Substitutions in a minibinder designed against a bacterial GCN5 N-acetyltransferase

A loop tryptophan marks this site on the bacterial N-acetyltransferase GCN5, alongside strands bearing acidic residues and a hydrophobic patch on a helix. All structures and binding outcomes described here are computational predictions, not measurements.

Target sequence: MSIVLEPIDPRGSDRDRLIEFFSENAFPFHANSGSRTPEQAAAFVDSAGFVGDGGAAFWVVDTECGRVGLVRFDDLGDDTPMFDLRLDERHRGRGLGVPTLRAVTDHLFTTTSANRFEGQTREDNIAMRTVFVRAGWSKEAHHRRAWPVGDGEARDAVGYAILREEWETGNSVPVRWDDFRA

Starting binder sequence: GVIVDREVVYKIIREDENITLDELVEKYIKSDSFRKVYGTPDEETYKETRYKVKVLYHIALPSPEI

Folding the sequences together gives this model.
């Protein structure tokens, strides 16, 4: 098993595959947690918001299973790019998370000059939090009640990041919690 | 530092869930909430605001699914 990233052409040959991907999967940790209709998926895929200025999108491809998901990088010219990573429902919970996040991280640092790479997730998304930790990312933020919900109590969001020097050396740089006396 | 009004940012996102980050930042810095406190932002205020809005954008829209 090896993960490679293949560029997405949302205006060309990949458009129909993207519409299928977003209409055939649910994303429980997103604000719109249900599957999109094909029409809603097409509107998203065709919008500037799918890949913004300074962004790029890639299929996540397992050499054994084929296309298993996608990643969208955001703000690649910034010192702190961020990302959205979505695996197809059929491939979730099958041990692909860590190899995928490592491949995504490798791509980010080999193709940019960024010094940090950051991701956000809902506090209760234990699978993604486990993947962050196992891939060597550090928890840097806990945003109490920051995740919008409909009629329920707002959820917590958590932020993880990895530094270029951690990626280069394989060593962790500790987050300095409680580094002063109040 | 810059205090970002999360309710205003999320309202903009709910009105256009296909919004880009740059569009969101532009709408937010033109909002009454932001202008009342910060006016037209200088470079440092803009950069701090943009980063904090980017965090909220990735909280509200992108969340990894694995």
């Amino acid at each position: 098993m090896s993960i490679v990233l293949e560029p997405i052409d949302p205006r060309g040959s990949d458009r129909d595959r993207l519409i299928e991907f977003f209409s055939e999967n649910a994303f429980p940790f997103h604000a719109n947690s249900g599957s999109r209709t094909p029409e809603q998926a097409a509107a998203f895929v065709d919008s500037a918001g799918f890949v913004g200025d300074g962004g790029a999108a890639f299929w996540v491809v397992d050499t054994e299973c084929g296309r298993v998901g996608l990643v969208r990088f955001d703000d690649l010219g910034d010192d702190t790019p961020m990302f959205d990573l979505r695996l197809d429902e059929r491939h979730r919970g099958r041990g692909l998370g860590v190899p995928t996040l490592r491949a995504v991280t490798d791509h980010l640092f080999t193709t940019t000059s960024a010094n940090r790479f950051e991701g956000q997730t809902r506090e209760d998304n234990i699978a993604m939090r486990t993947v962050f930790v196992r891939a060597g990312w550090s928890k840097e933020a806990h945003h109490r009640r920051a995740w919008p919900v409909g009629d329920g109590e707002a959820r917590d969001a958590v932020g993880y990041a990895i530094l270029r020097e951690e990626w280069e050396t394989g060593n962790s740089v500790p987050v300095r919690w409680d580094d002063f006396r109040a | 530092g810059v205090i970002v009004d999360r309710e205003v940012v999320y309202k903009i996102i709910r009105e256009d869930e296909n919004i880009t980050l740059d569009e969101l930042v532009e709408k937010y810095i033109k909002s009454d909430s932001f202008r009342k406190v910060y006016g037209t932002p200088d470079e440092e205020t803009y950069k701090e605001t943009r980063y904090k809005v980017k965090v909220l954008y990735h909280i509200a829209l992108p969340s990894p699914e694995i």

The 66-residue binder meets the target mainly through its fourth helix and C-terminal tail. Each variant is made from, and compared with, the incumbent, the best design so far. Substituted positions always belong to the binder.

The first variant changes the tail, with S to D at position 63 and E to D at position 65. S63 touches target H30 and W147, while E65 lies against target F27 and hydrogen-bonds to F29, H30, L85 and L87. With these substitutions, the complex is predicted to form far less readily. No reliable placement emerges, so contacts cannot explain the loss.

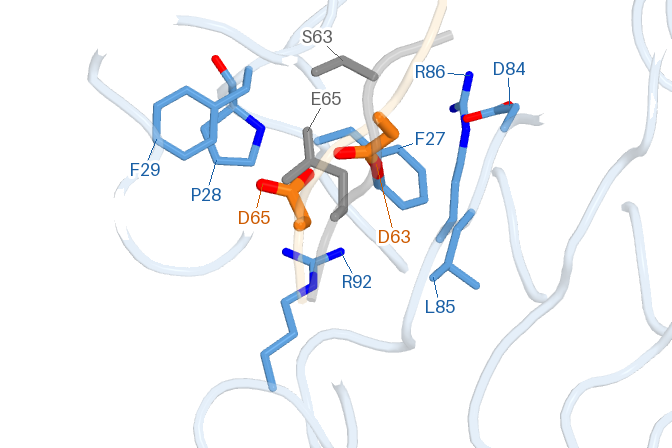
S to D at position 63 and E to D at position 65, with old side chains gray, new ones orange, and target residues including F27, F29 and D84 blue. Only one of the repeated predictions is pictured each time, with dashes for its possible hydrogen bonds; the text goes by what most predictions agree on, which may be fewer bonds.

In the fourth helix, I to Y at position 59 accompanies A to W at position 60. I59 sits among target Q120, H143, A146, W147 and A157; A60 grazes target A31 and W147. Against the incumbent, predicted binding is about tied, and neither substitution is kept. W60 reaches target A31 and P148, but Y59 loses target H143, so gains and losses may cancel.

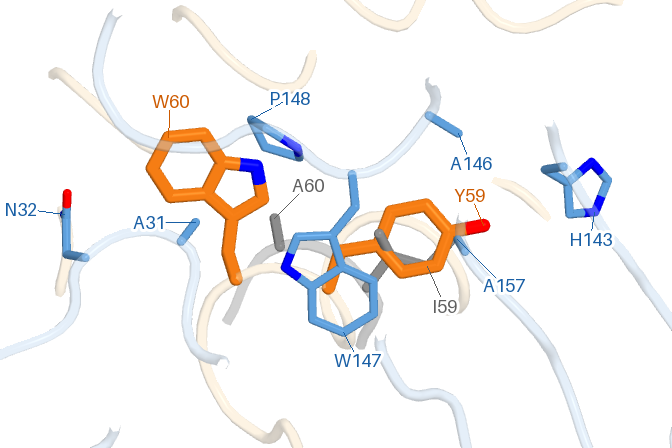
I to Y at position 59 and A to W at position 60, near target A31, H143, W147 and P148.

The next variant pairs V to N at position 55 with I to L at position 66. V55 touches target Q120, and I66 nestles among target L85, L87, A127, M128 and V131. The pair is a heavy loser in predicted binding. It yields no dependable complex; either added polarity or altered hydrophobic shape could be responsible.

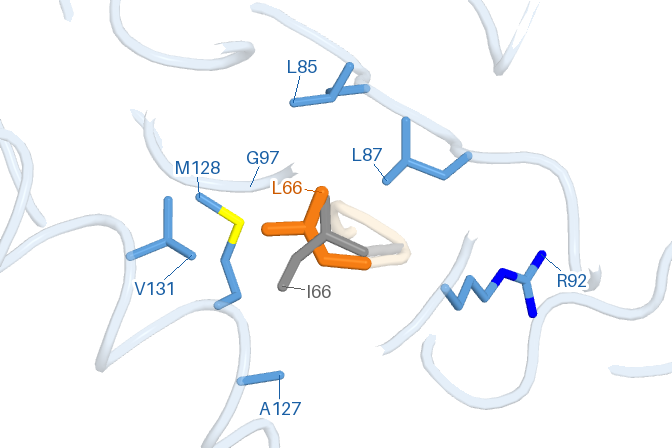
I to L at position 66, near target L85, L87, M128 and V131.

S to T at position 63 comes with P to V at position 64. S63 rests against target W147, while P64 touches target M128 and bonds through its backbone to target N125. The computed verdict for binding is severe impairment. The binder cannot be placed with confidence, leaving the cause open.

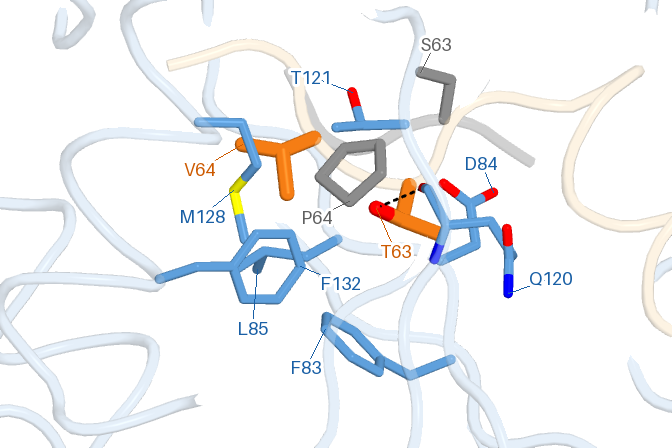
S to T at position 63 and P to V at position 64, near target F83, T121 and M128.

I to Y at position 19 and S to Y at position 63 replace a residue that brushes target G49 and the serine beside target H30 and W147. Predicted affinity is greatly diminished versus the incumbent. Y19 remains peripheral, while Y63 spreads across target F29, H30, T121, R122 and W147. The added contacts do not explain the loss, though the ring may crowd the tail.

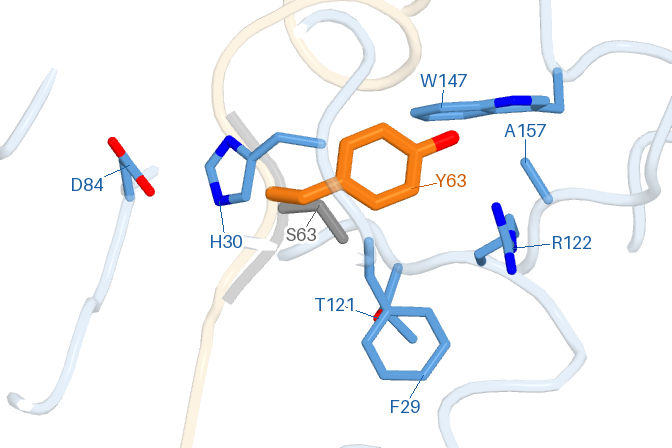
S to Y at position 63, near target F29, H30, R122 and W147.

Another variant combines T to S at position 20, beside target A48, with P to N at position 62, beside target D84. Predicted binding goes up sharply, and this variant becomes the incumbent. Both contacts persist, N62 hydrogen-bonds to target R72, and binder N18, H58 and L61 gain bonds to target S47, F83 and R86, respectively. A flexible, polar residue plausibly suits these charged strands better than proline, although S20 may contribute.

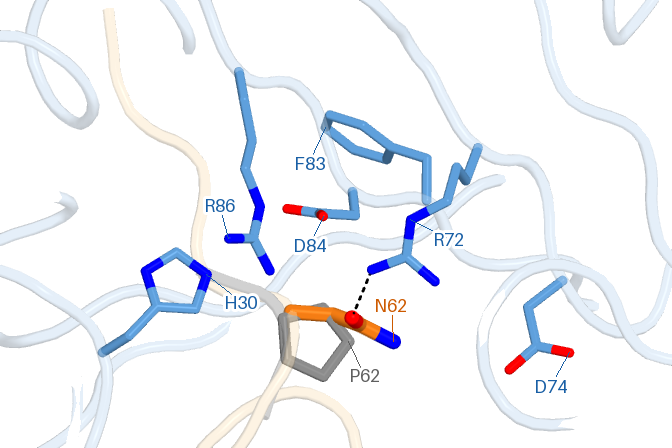
P to N at position 62, near target R72, D74 and D84.

K to Q at position 54 and E to Q at position 65 each remove a charge. K54 forms salt bridges with target D75 and D78, and E65 lies along the target loop from F27 to H30. The complex is expected to form far less readily. No trustworthy arrangement results; lost salt bridges are a plausible cause, but neither substitution is tested alone.

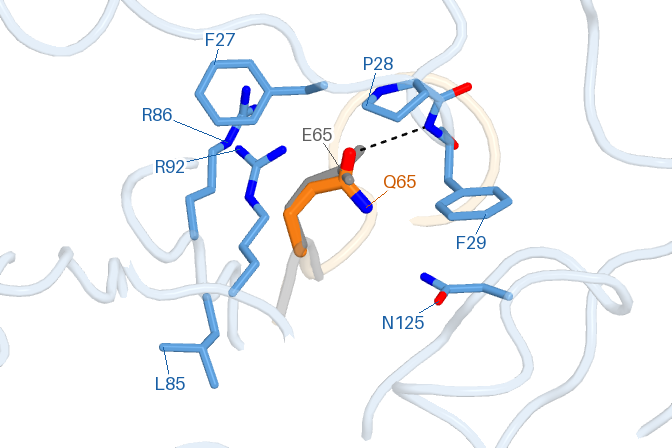
E to Q at position 65, near target F27, P28, F29 and R86.

S to P at position 63, made singly, replaces a serine that now hydrogen-bonds to target T121 as well as H30. Against the incumbent, modelled binding is roughly a tie, and serine stays. P63 keeps the backbone bond to target H30 and leans on H30 and W147, while binder E65 loses a bond to H30. Proline's rigidity may offset the lost hydrogen bonding.

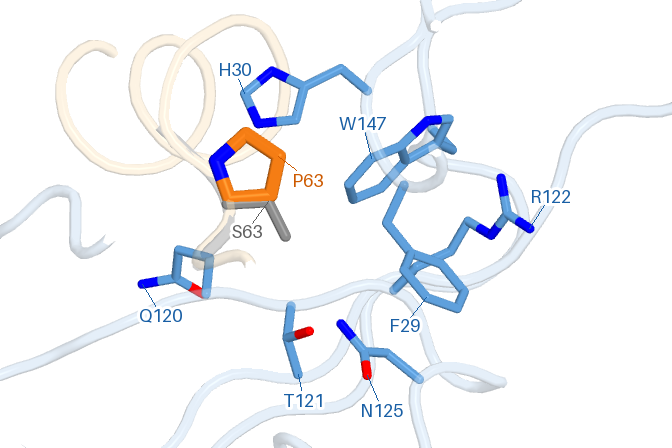
S to P at position 63, near target H30, T121 and W147.

L to V at position 21 is paired with P to V at position 64. L21 skims target D74 and D75; P64 contacts target F83, L85 and M128. The pair is a loser in predicted binding. V64 adds target F132 and backbone bonds to Q120 and T121, but binder L61 and S63 lose bonds to target H30 and T121, respectively. The branched side chain may displace its neighbours, though position 21 could also matter.

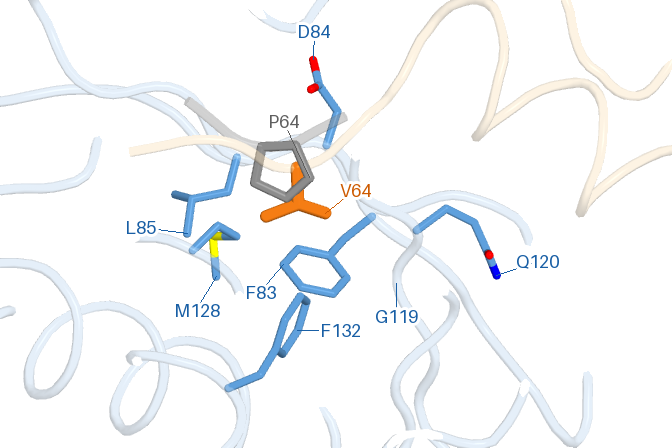
P to V at position 64, near target F83, Q120, M128 and F132.

A to Y at position 60 now joins S to P at position 63. A60 has a backbone bond to target A31, and S63 contacts target H30, T121 and W147. The predicted verdict for binding is improvement, and both substitutions are carried forward. Y60 lies against target A31 and P148, and P63 against target H30 and W147. Since proline alone is neutral, the gain probably reflects the aromatic ring, by itself or together with proline.

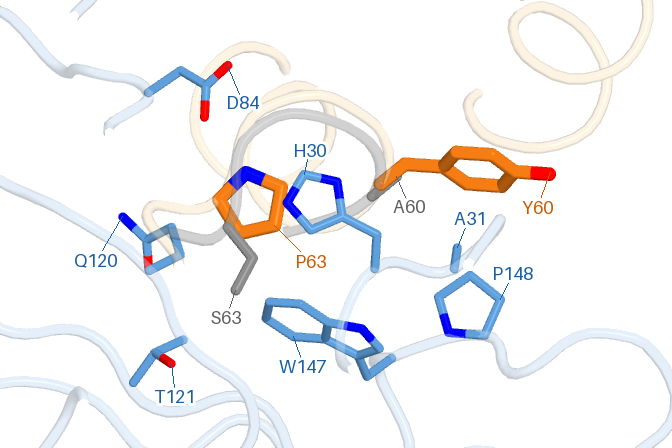
A to Y at position 60 and S to P at position 63, near target H30, A31, W147 and P148.

P to W at position 64 enlarges the residue facing target F83, L85 and M128. Computed affinity is diminished versus the incumbent. W64 reaches target G119 and F132 but leaves L85, and binder P63 loses its backbone bond to target H30. The indole may be too bulky for the tail to settle.

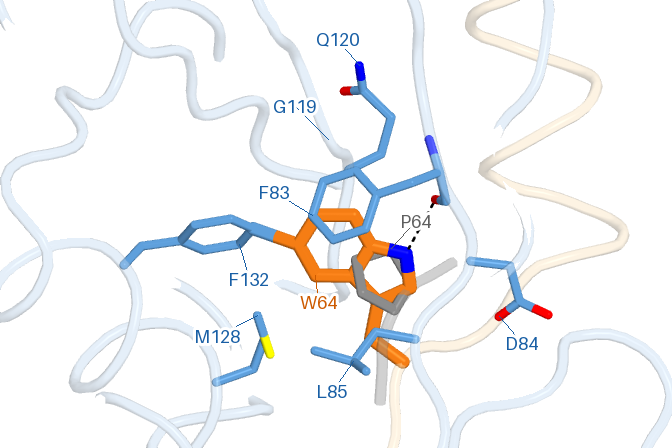
P to W at position 64, near target F83, G119, M128 and F132.

P to A at position 64 shrinks the same residue beside target F83, L85 and M128. Predicted binding goes up, and alanine enters the incumbent. A64 touches target F83, M128 and F132, and its backbone bonds to target Q120 and T121; binder N62 also gains a bond to target D74. Unlike proline, alanine has a backbone NH to donate, and it probably offers this without the crowding of valine or tryptophan.

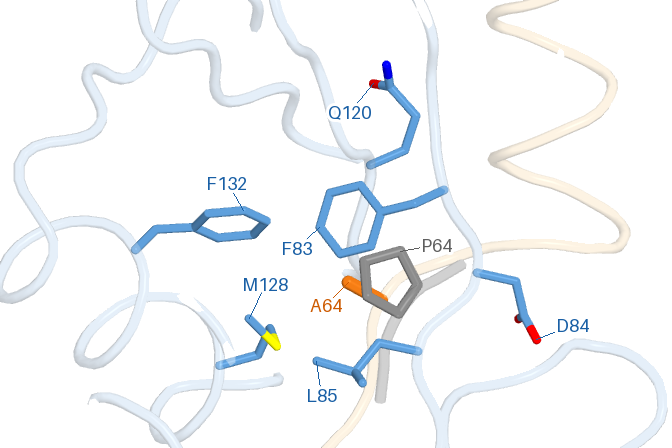
P to A at position 64, near target F83, Q120, M128 and F132.

E to Y at position 17 alters a loop residue that scarcely reaches target N32. The complex is predicted to form about as readily, and the incumbent stands. Y17 contacts target A31 and N32, but packing is lost between binder N18 and target S47 and between binder I59 and target W147, perhaps an even trade.

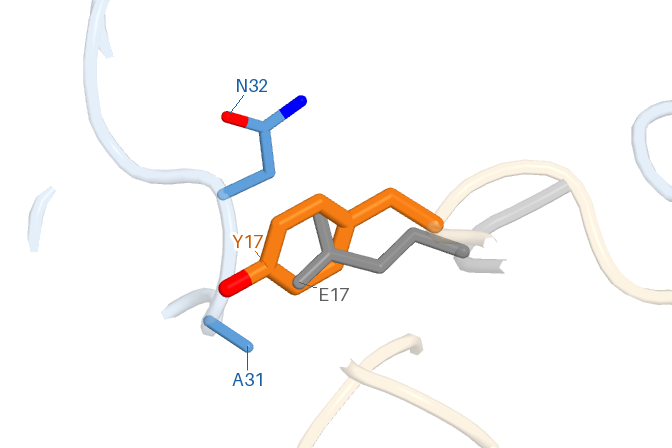
E to Y at position 17, near target A31 and N32.

I to M at position 59 accompanies E to G at position 65. I59 fills the patch around target A146 and W147, and E65 engages target F27 through H30. In predicted binding, the advantage goes to the incumbent. M59 loses target A146, and G65 retains only a backbone bond to target L85. Releasing the target loop seems the likelier cause, but the substitutions are not separated.

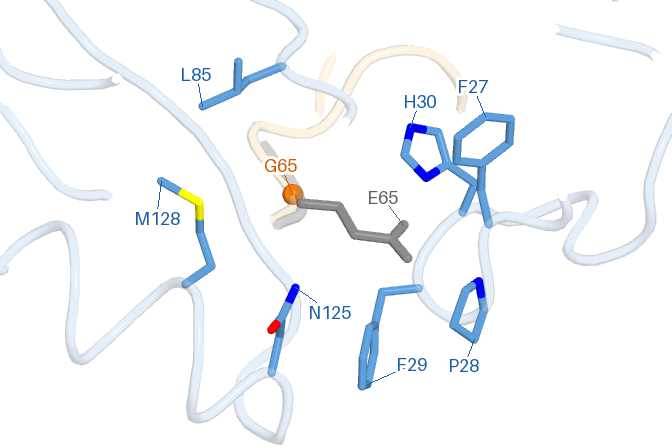
E to G at position 65, near target F27, F29, H30 and L85.

Y to R at position 10 is combined with I to P at position 59. Y10 bonds to the backbone of target A146 and touches P148; I59 adjoins target H143 and W147. The pair is a loser in modelled binding by a wide margin. No credible docked structure emerges. Proline may disrupt the fourth helix, though losing the tyrosine could matter too.

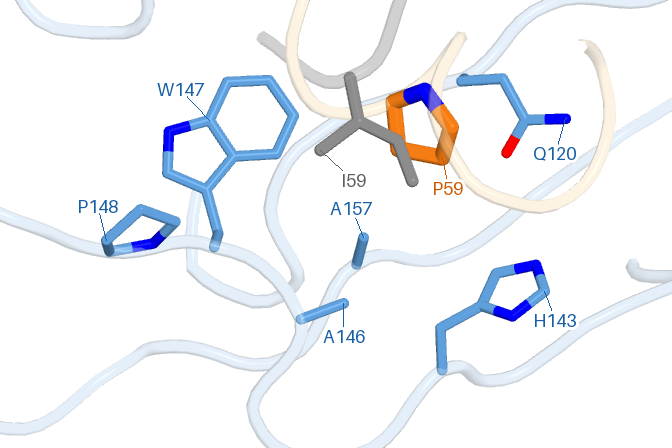
I to P at position 59, near target H143, A146 and W147.

The best design overall carries T to S at position 20, A to Y at position 60, P to N at position 62, S to P at position 63 and P to A at position 64. Its interface is confidently modelled, and its predicted binding is far better than that of the starting binder.

Final binder sequence: GVIVDREVVYKIIREDENISLDELVEKYIKSDSFRKVYGTPDEETYKETRYKVKVLYHIYLNPAEI

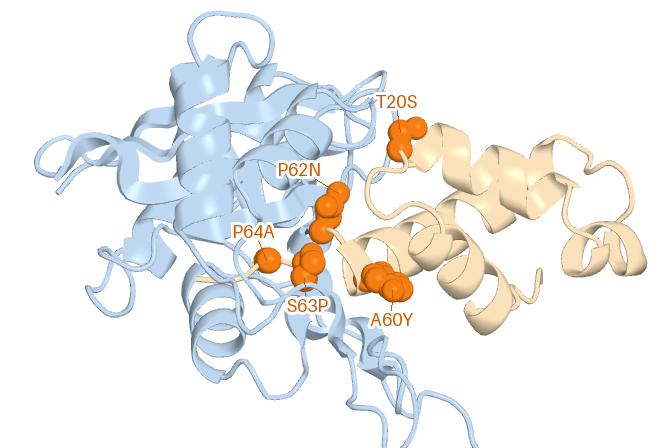
The final complex, with the target pale blue, the binder pale orange and side chains that differ from the start as orange spheres.

For this target, the predictions favor a closely fitted tail: polar N62 facing target R72 and D74, proline or serine at position 63 beside target H30 and W147, and small A64 with its backbone bonded to target Q120 and T121. They also favor keeping E65 along the target's F27 to H30 loop and I66 in the hydrophobic patch around target L85 and M128. In the fourth helix, the favored design sets positive R50 and K54 against target D75, H58 against target D74, hydrophobic I59 against target W147 and aromatic Y60 against target A31 and P148.

The predictions disfavor bulk at position 64. With less certainty, because these substitutions come in pairs, they also disfavor aspartate, threonine or tyrosine at position 63, shortening or neutralizing E65, neutralizing K54, asparagine at position 55, leucine at position 66 and proline at position 59. Extra contacts alone do not ensure better predicted binding, as a larger side chain can cost its neighbours their hydrogen bonds.